# Designing a minibinder for a trafficking protein particle complex subunit

The target is a trafficking protein particle complex subunit from Cafeteria roenbergensis. Its site combines one face of a helix, the loop that follows it and a neighbouring turn between strands. Every structure and effect described here is a prediction, and nothing comes from measurement.

Target sequence: MAARVDGDIVAVAPLPLIRAVGILSRHKKPLFLKSYVASREAAHQLAMYTAMDGVDALHKDLSIEACGGVARSPFTGLLQLVDDEKTFGWVTGTGIKIFLVTHDRRLHERSVTTLLEALHVAFADAVCGPFTDVDDPSEALGAAFAAKVDAVTAAAADSLPAV

Starting binder, 74 residues: MSREEMIKKGKEVSKKVILKYPDKELVNRFVKSVNYRTQFFIEKGTDKGFDDWLENNLKEFEEGYEKVKKKKSQ

The two are predicted to dock like this:
Amino acid sequence: MAARVDGDIVAVAPLPLIRAVGILSRHKKPLFLKSYVASREAAHQLAMYTAMDGVDALHKDLSIEACGGVARSPFTGLLQLVDDEKTFGWVTGTGIKIFLVTHDRRLHERSVTTLLEALHVAFADAVCGPFTDVDDPSEALGAAFAAKVDAVTAAAADSLPAV
Amino acid sequence: MSREEMIKKGKEVSKKVILKYPDKELVNRFVKSVNYRTQFFIEKGTDKGFDDWLENNLKEFEEGYEKVKKKKSQ
């Protein structure tokens, strides 16, 4: 969509399909947030916490013990739809929560899970070094990790829409 | 390789590090990294690259231990 400023047409950059990536520790501490829409960064931070209520509800209702003590899928499905944004989750066996905030269009579930899996790989590669404090990996999740997240999300963006 | 075999291999490597290196903070970080990465492979349902990762992680620990230990002691 284009907008007018002082009689000139100024193109308004379209909002990205992937709006944010967030990671919470097993103790719900924020480990990482990358928002691709600067005006929505505070909303994206809140979205991680509100989506966490959905994760908690899933844990209460899940029969994880019936699956041999390992979650059959780390993918939570859609956790919330707020302000034209969808939030999906990925819960690792060590309790790390990876959240993906996207536009509200129909999405291929397989593309969403593939992206979340790639983000989990990037996280594991960043934090599973021999001298990393895996209980407080903040130093491992700096600019290099953010760049990896950017690369992963950019590679996935065209495959997310269902149509 | 089964999930049980990956866990066993990780524990065997960790045990060697526990017995060989006196700085228990650094040893604990190594052991936790092995546990976290082993769980990663279990969750993906694959053992592809597990042995190579474990060998490299041990090598990096062994090669870096004294340097990192010195930095800790200020």

The binder meets the site with helices 2 and 3. Each design is built on and compared with the working design, the best so far, and only replacements that improve on it are carried forward.

## R29T+G64Y

Binder R29 hydrogen-bonds to the backbone of target F131 and rests against F131 and D133, while binder G64 grazes F131. What happens to binding when the binder carries R29T+G64Y?

Predicted binding deteriorates sharply, and no reliable complex emerges. Losing the arginine's hydrogen bond or crowding the loop with tyrosine could each be responsible.

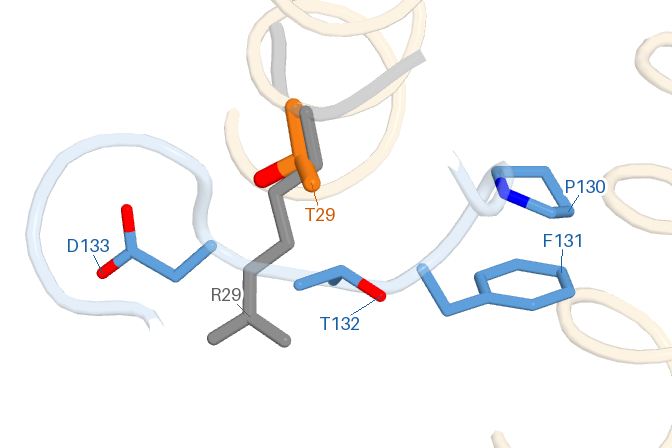
R29T is laid onto the earlier pose near target P130, F131, T132 and D133, with the old side chain gray, the new one orange and target residues blue. In every panel, a dashed line is a polar contact in that particular model; a bond that most other predictions lack is treated as absent in the text.

## S33A+E43N

Binder S33 touches target C128, and binder E43 lies against target T92 while hydrogen-bonding to the G93 backbone. Does S33A+E43N represent an improvement in binding?

No, the prediction is a regression, with the binder's placement uncertain. Asparagine may be too short to reach G93, though the alanine could also contribute.

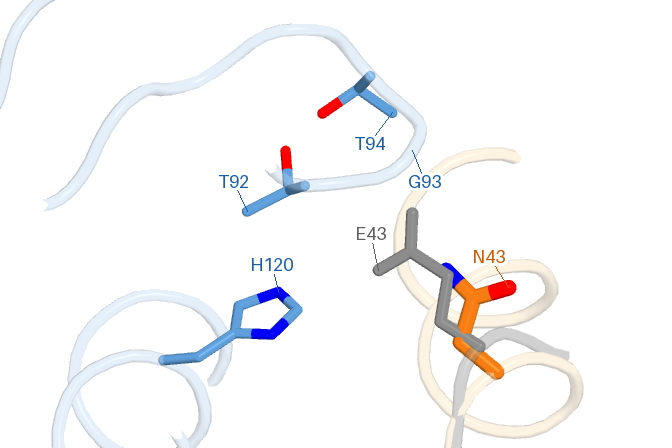
E43N is shown beside target T92, G93, T94 and H120.

## F40L+Y65F

Binder F40 covers H120, V121 and A124 on the target helix, and binder Y65 brushes target F131. What does F40L+Y65F do to affinity?

It lowers predicted affinity greatly and leaves no dependable bound arrangement. Leucine probably covers the helix less fully than an aromatic ring, but its effect cannot be separated from that of Y65F.

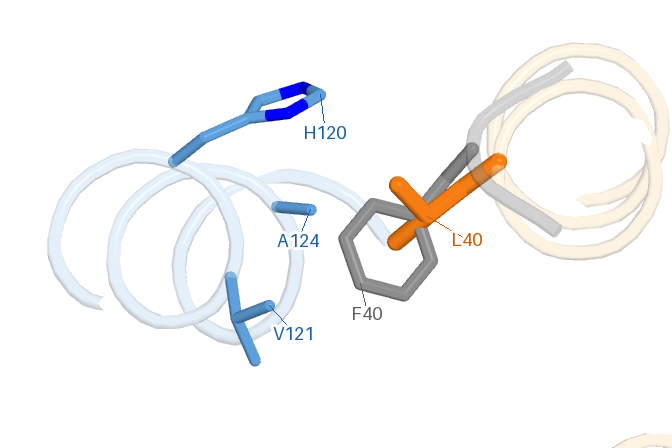
F40L is shown with target H120, V121 and A124.

## S33L+F40N

On binder helix 2, S33 meets target C128 and F40 meets target H120, V121 and A124. How does binding respond to S33L+F40N?

It is expected to deteriorate severely, and the binder finds no convincing position. A small polar amide seems poorly suited to this largely nonpolar patch, and leucine may be too bulky at position 33.

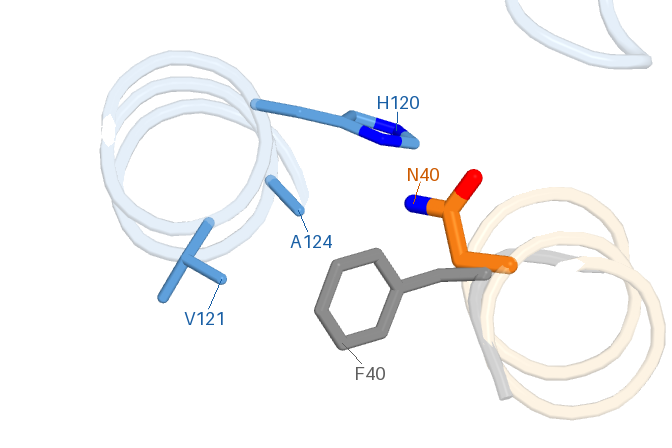
F40N is laid onto the earlier pose beside target H120, V121 and A124.

## N57Q

N57, on binder helix 3, sits against target P130. Is N57Q an improvement in binding?

Yes, a predicted improvement, and N57Q enters the working design. Glutamine keeps the P130 contact and adds a hydrogen bond to the backbone of target C128, probably because its extra methylene brings the amide within reach. That apparently outweighs the contacts lost between binder W53 and target C128 and between binder E60 and target P130.

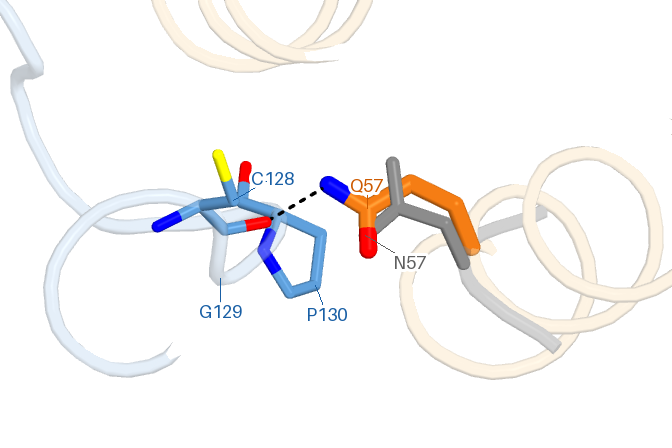
N57Q is shown with target C128, G129 and P130.

## E43T

Binder E43 touches target T92 and hydrogen-bonds to the G93 backbone. What does E43T do to affinity?

It lowers the computed affinity. Threonine makes no lasting target contact, which suggests that it is too short to reach the turn. Binder R29 also loses its packing against target T132, as does binder K32 against target D135.

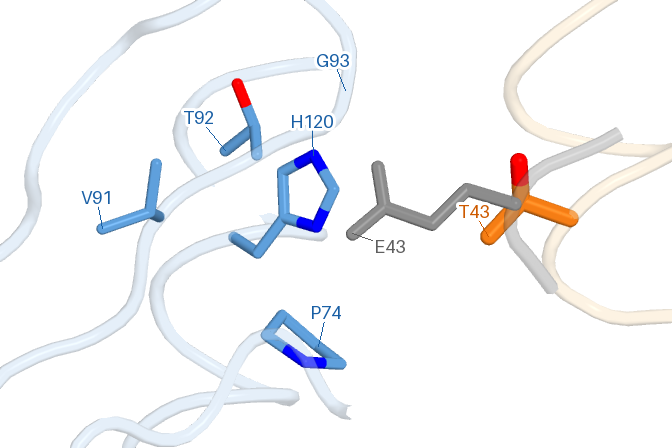
E43T is shown with target P74, V91, T92, G93 and H120.

## Y36F+Q39T

In the working design, binder Y36 lies among target T94, A124, V127, C128 and V134, and binder Q39 touches T94. What happens to binding with Y36F+Q39T?

Predicted binding improves greatly, and both replacements are kept. F36 contacts target T94, F123, A124, V127 and V134, T39 fits against target G93 and T94, and binder E43 gains packing against G93. Removing the tyrosine hydroxyl may suit these mostly hydrophobic surroundings, and compact threonine may fit the turn better, but neither can be credited alone.

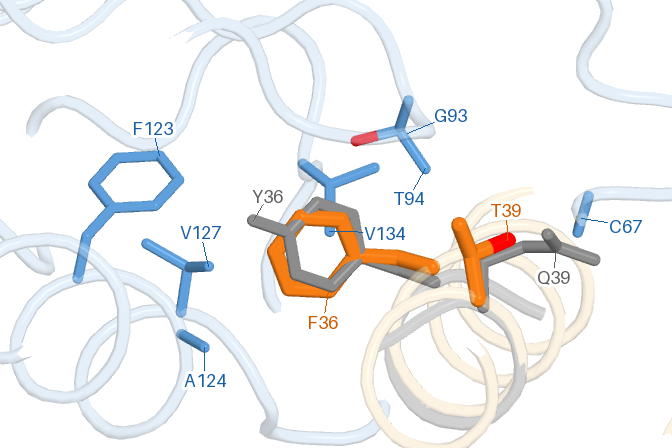
Y36F+Q39T is shown with target residues including G93, T94, F123, A124, V127 and V134.

## S33T+F40V

Binder S33 now only skims target C128, G129, P130 and V134, while binder F40 presses on target H120, V121 and A124. Does S33T+F40V improve binding?

No, a large regression is predicted. T33 rests against target V134, but V40 hardly reaches H120 and A124. Binder K32 loses a salt bridge to target D133, and binder F36 and E43 lose packing against target V134 and G93, respectively. Valine probably leaves the helix poorly covered, though threonine may also disturb the fit.

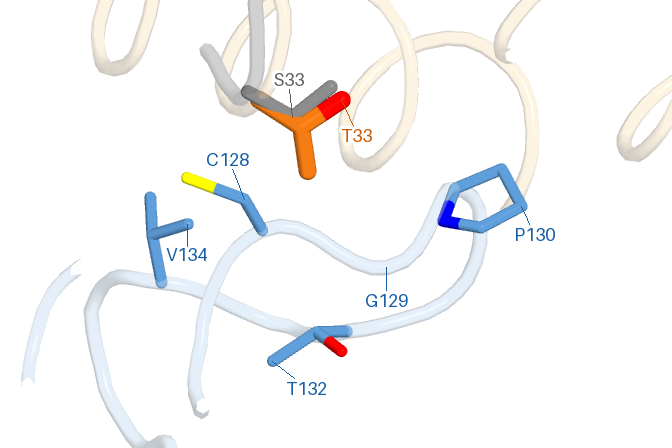
S33T is shown with target C128, G129, P130, T132 and V134.

## R3K+I7K

On binder helix 1, R3 grazes target G69 and I7 has no regular target contact. What does R3K+I7K do to affinity?

It lowers predicted affinity. Neither lysine engages the target, and binder R37 stops resting on target C128. The contacts do not make clear why these peripheral replacements matter.

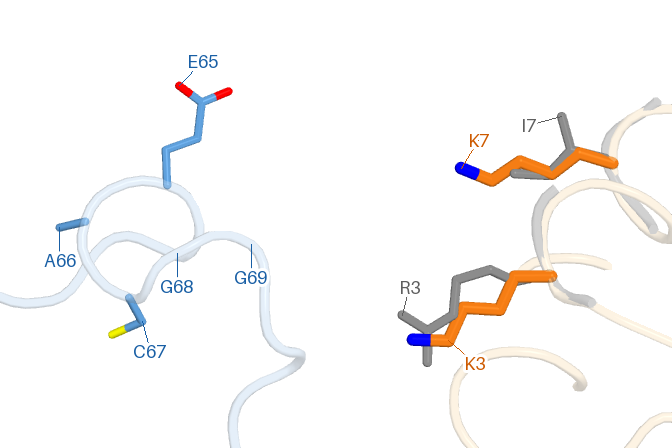
R3K+I7K is shown with the target stretch from E65 to G69.

## R29M+K32L

Binder R29 hydrogen-bonds to the target F131 backbone and lies along F131, T132 and D133. Binder K32 forms salt bridges with target D133 and D135 and touches V134. What happens to binding when the binder carries R29M+K32L?

Modelled binding deteriorates sharply, with no trustworthy placement. The pair removes positive charges facing an acidic loop, and hydrophobic side chains probably cannot make up for the polar interactions.

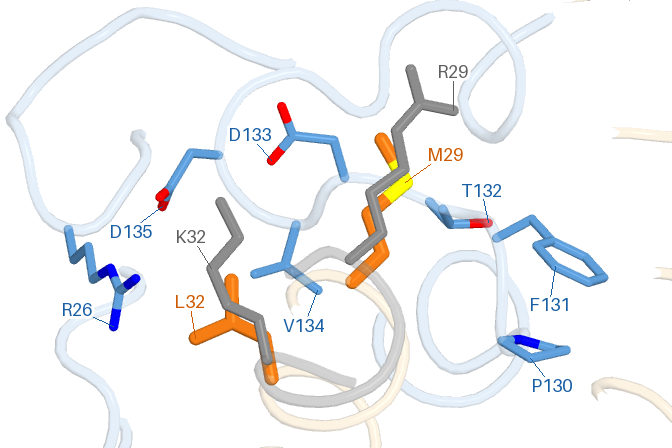
R29M+K32L is shown with target R26 and the loop from P130 to D135.

## P22A+L58R

Neither P22, in a binder loop, nor L58, on binder helix 3, makes lasting contact with the target. Does P22A+L58R represent an improvement in binding?

Yes, predicted binding improves, and both replacements join the working design. Neither new residue engages the target, but binder F36 gains target R26 and I96 while leaving F123, A124 and V127. An indirect change in the binder's shape or seating is possible, though the contacts do not establish a cause.

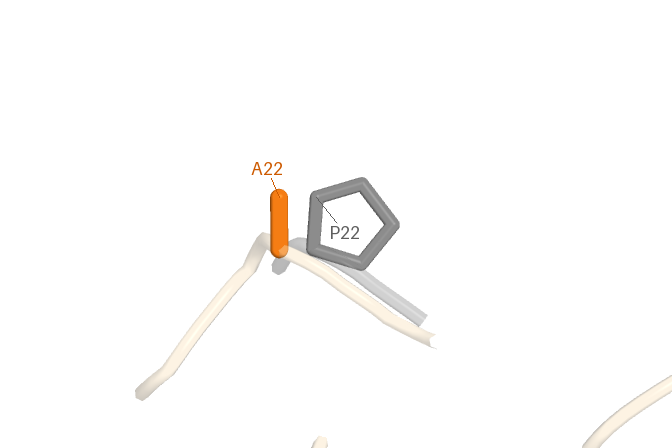
P22A is shown with no target residue close enough to be drawn.

## Q57R+G64N

Binder Q57 hydrogen-bonds to the target C128 backbone and touches P130, while binder G64 brushes target F131. What does Q57R+G64N do to affinity?

It lowers expected affinity greatly, and the bound arrangement becomes uncertain. Arginine may fail to reproduce glutamine's hydrogen bond, or asparagine may crowd F131 where glycine leaves room.

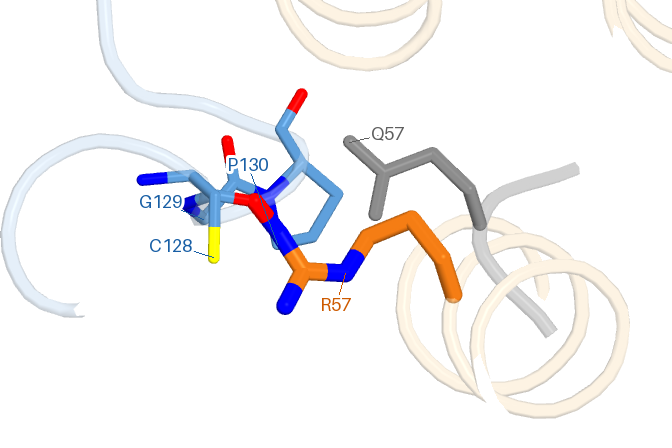
Q57R is shown with target C128, G129 and P130.

## R29E

Binder R29 hydrogen-bonds to the target F131 backbone and leans on F131 and D133. What happens to binding with R29E?

Predicted binding deteriorates severely, and no reliable complex results. Glutamate cannot donate arginine's hydrogen bond and probably repels target D133. This lone replacement points to position 29 itself, in keeping with the paired threonine and methionine designs.

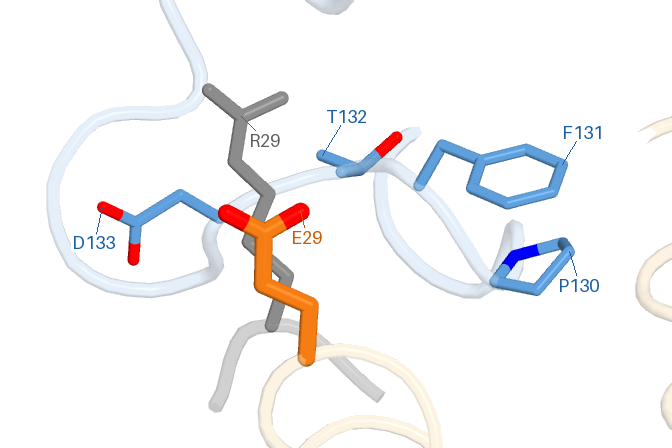
R29E is shown with target P130, F131, T132 and D133.

## E43L

Binder E43 hydrogen-bonds to the backbone of target G93. Is E43L an improvement in binding?

No, it is a large predicted regression, without a convincing docking position. Leucine's side chain cannot form that bond. Together with the shorter asparagine and threonine, it suggests that this position needs both reach and a polar tip.

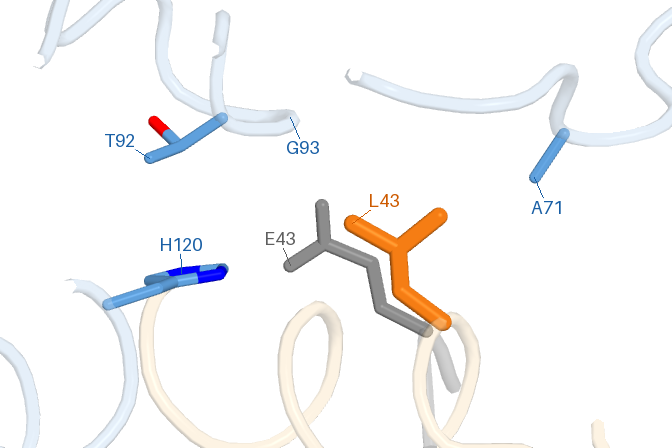
E43L is shown with target A71, T92, G93 and H120.

## K11E

K11, on binder helix 1, has no persistent target contact. What does K11E do to affinity?

It leaves predicted affinity about unchanged, so the working design keeps K11. Glutamate does not engage the target either, which probably explains why the charge reversal is tolerated.

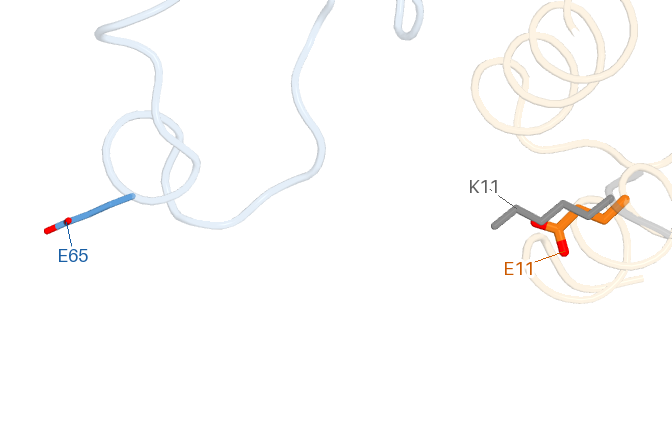
K11E is shown with target E65.

## N35D+E43M

Binder N35 grazes target T94, and binder E43 hydrogen-bonds to the target G93 backbone. How does binding respond to N35D+E43M?

Computed binding deteriorates greatly. D35 still only grazes T94, while M43 trades the hydrogen bond for contact with target W90, E117 and H120. Binder F36 gains target F123 and A124 but leaves target R26, and binder K32 and R37 lose packing against target V134 and C128, respectively. The new packing apparently cannot replace the hydrogen bond, although the aspartate may share the blame.

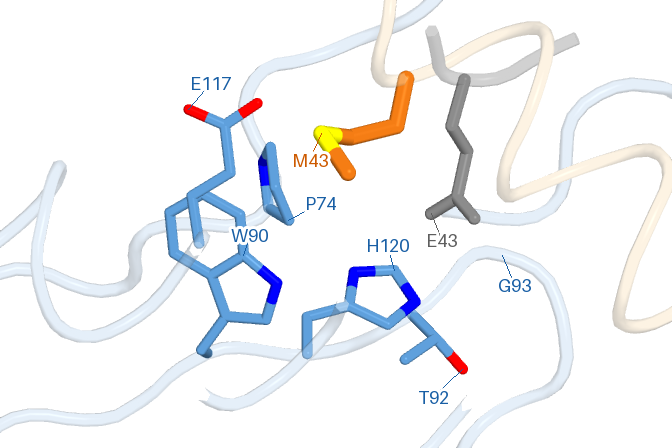
E43M is shown with target P74, W90, T92, G93, E117 and H120.

## I7E+F36L

Binder I7 makes no regular target contact, whereas binder F36 nestles among target R26, T94, I96 and V134. Does I7E+F36L improve binding?

No, the prediction is a severe regression, with no dependable placement. Leucine may underfill the space the ring occupies, and a charge at position 7 could unsettle the binder's own fold.

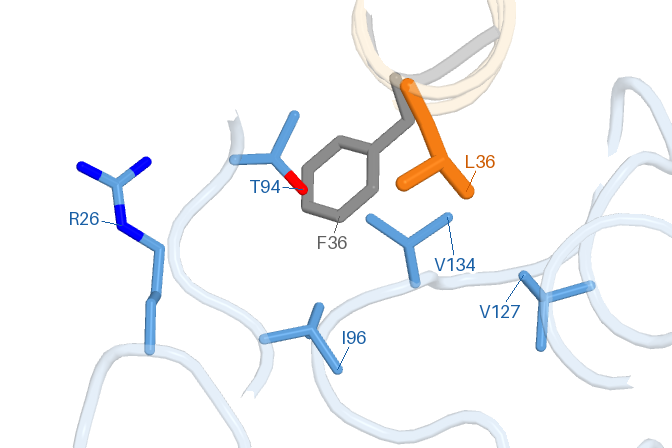
F36L is shown with target R26, T94, I96, V127 and V134.

## The final design

The best design overall carries P22A+Y36F+Q39T+N57Q+L58R. It is predicted to bind far better than the starting binder, and its interface is modelled with confidence.

Final sequence: MSREEMIKKGKEVSKKVILKYADKELVNRFVKSVNFRTTFFIEKGTDKGFDDWLENQRKEFEEGYEKVKKKKSQ

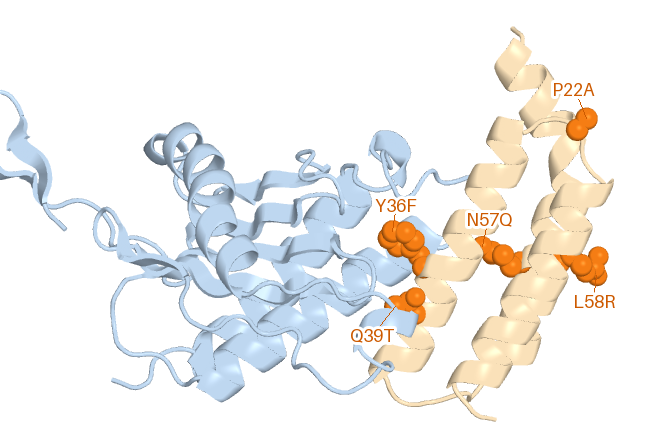
The whole final complex is shown with the target pale blue, the binder pale orange and the side chains that differ from the start as orange spheres.

## What does this target want from a binder?

The predictions favor a helix with an aromatic centre and polar anchors on either side. Binder F36 sits among target R26, T94, I96 and V134, and binder F40 covers target H120, V121 and A124. Compact T39 lies beside them against the target turn. Every design that shrinks either ring fares much worse, although each also carries another replacement.

On one side, the target's acidic loop favors long, positive side chains: binder R29 bonds to the F131 backbone, and binder K32 pairs with D133 and D135. On the other, binder E43 supplies the reach and polar tip to bond to the target G93 backbone. Salt bridges from binder R37 to target D125 and from binder K44 to target E117 complete this face, though neither is tested by replacement. From helix 3, glutamine at 57 reaches the target C128 backbone, while hydrophobic F61 and V68 cover target F131.

The predictions argue against removing or reversing the positive charge facing the loop, shrinking the central rings, or putting a short or hydrophobic side chain at position 43. They also suggest caution with larger residues at binder positions 33 and 64 and with charge at position 7, although that evidence comes only from paired replacements.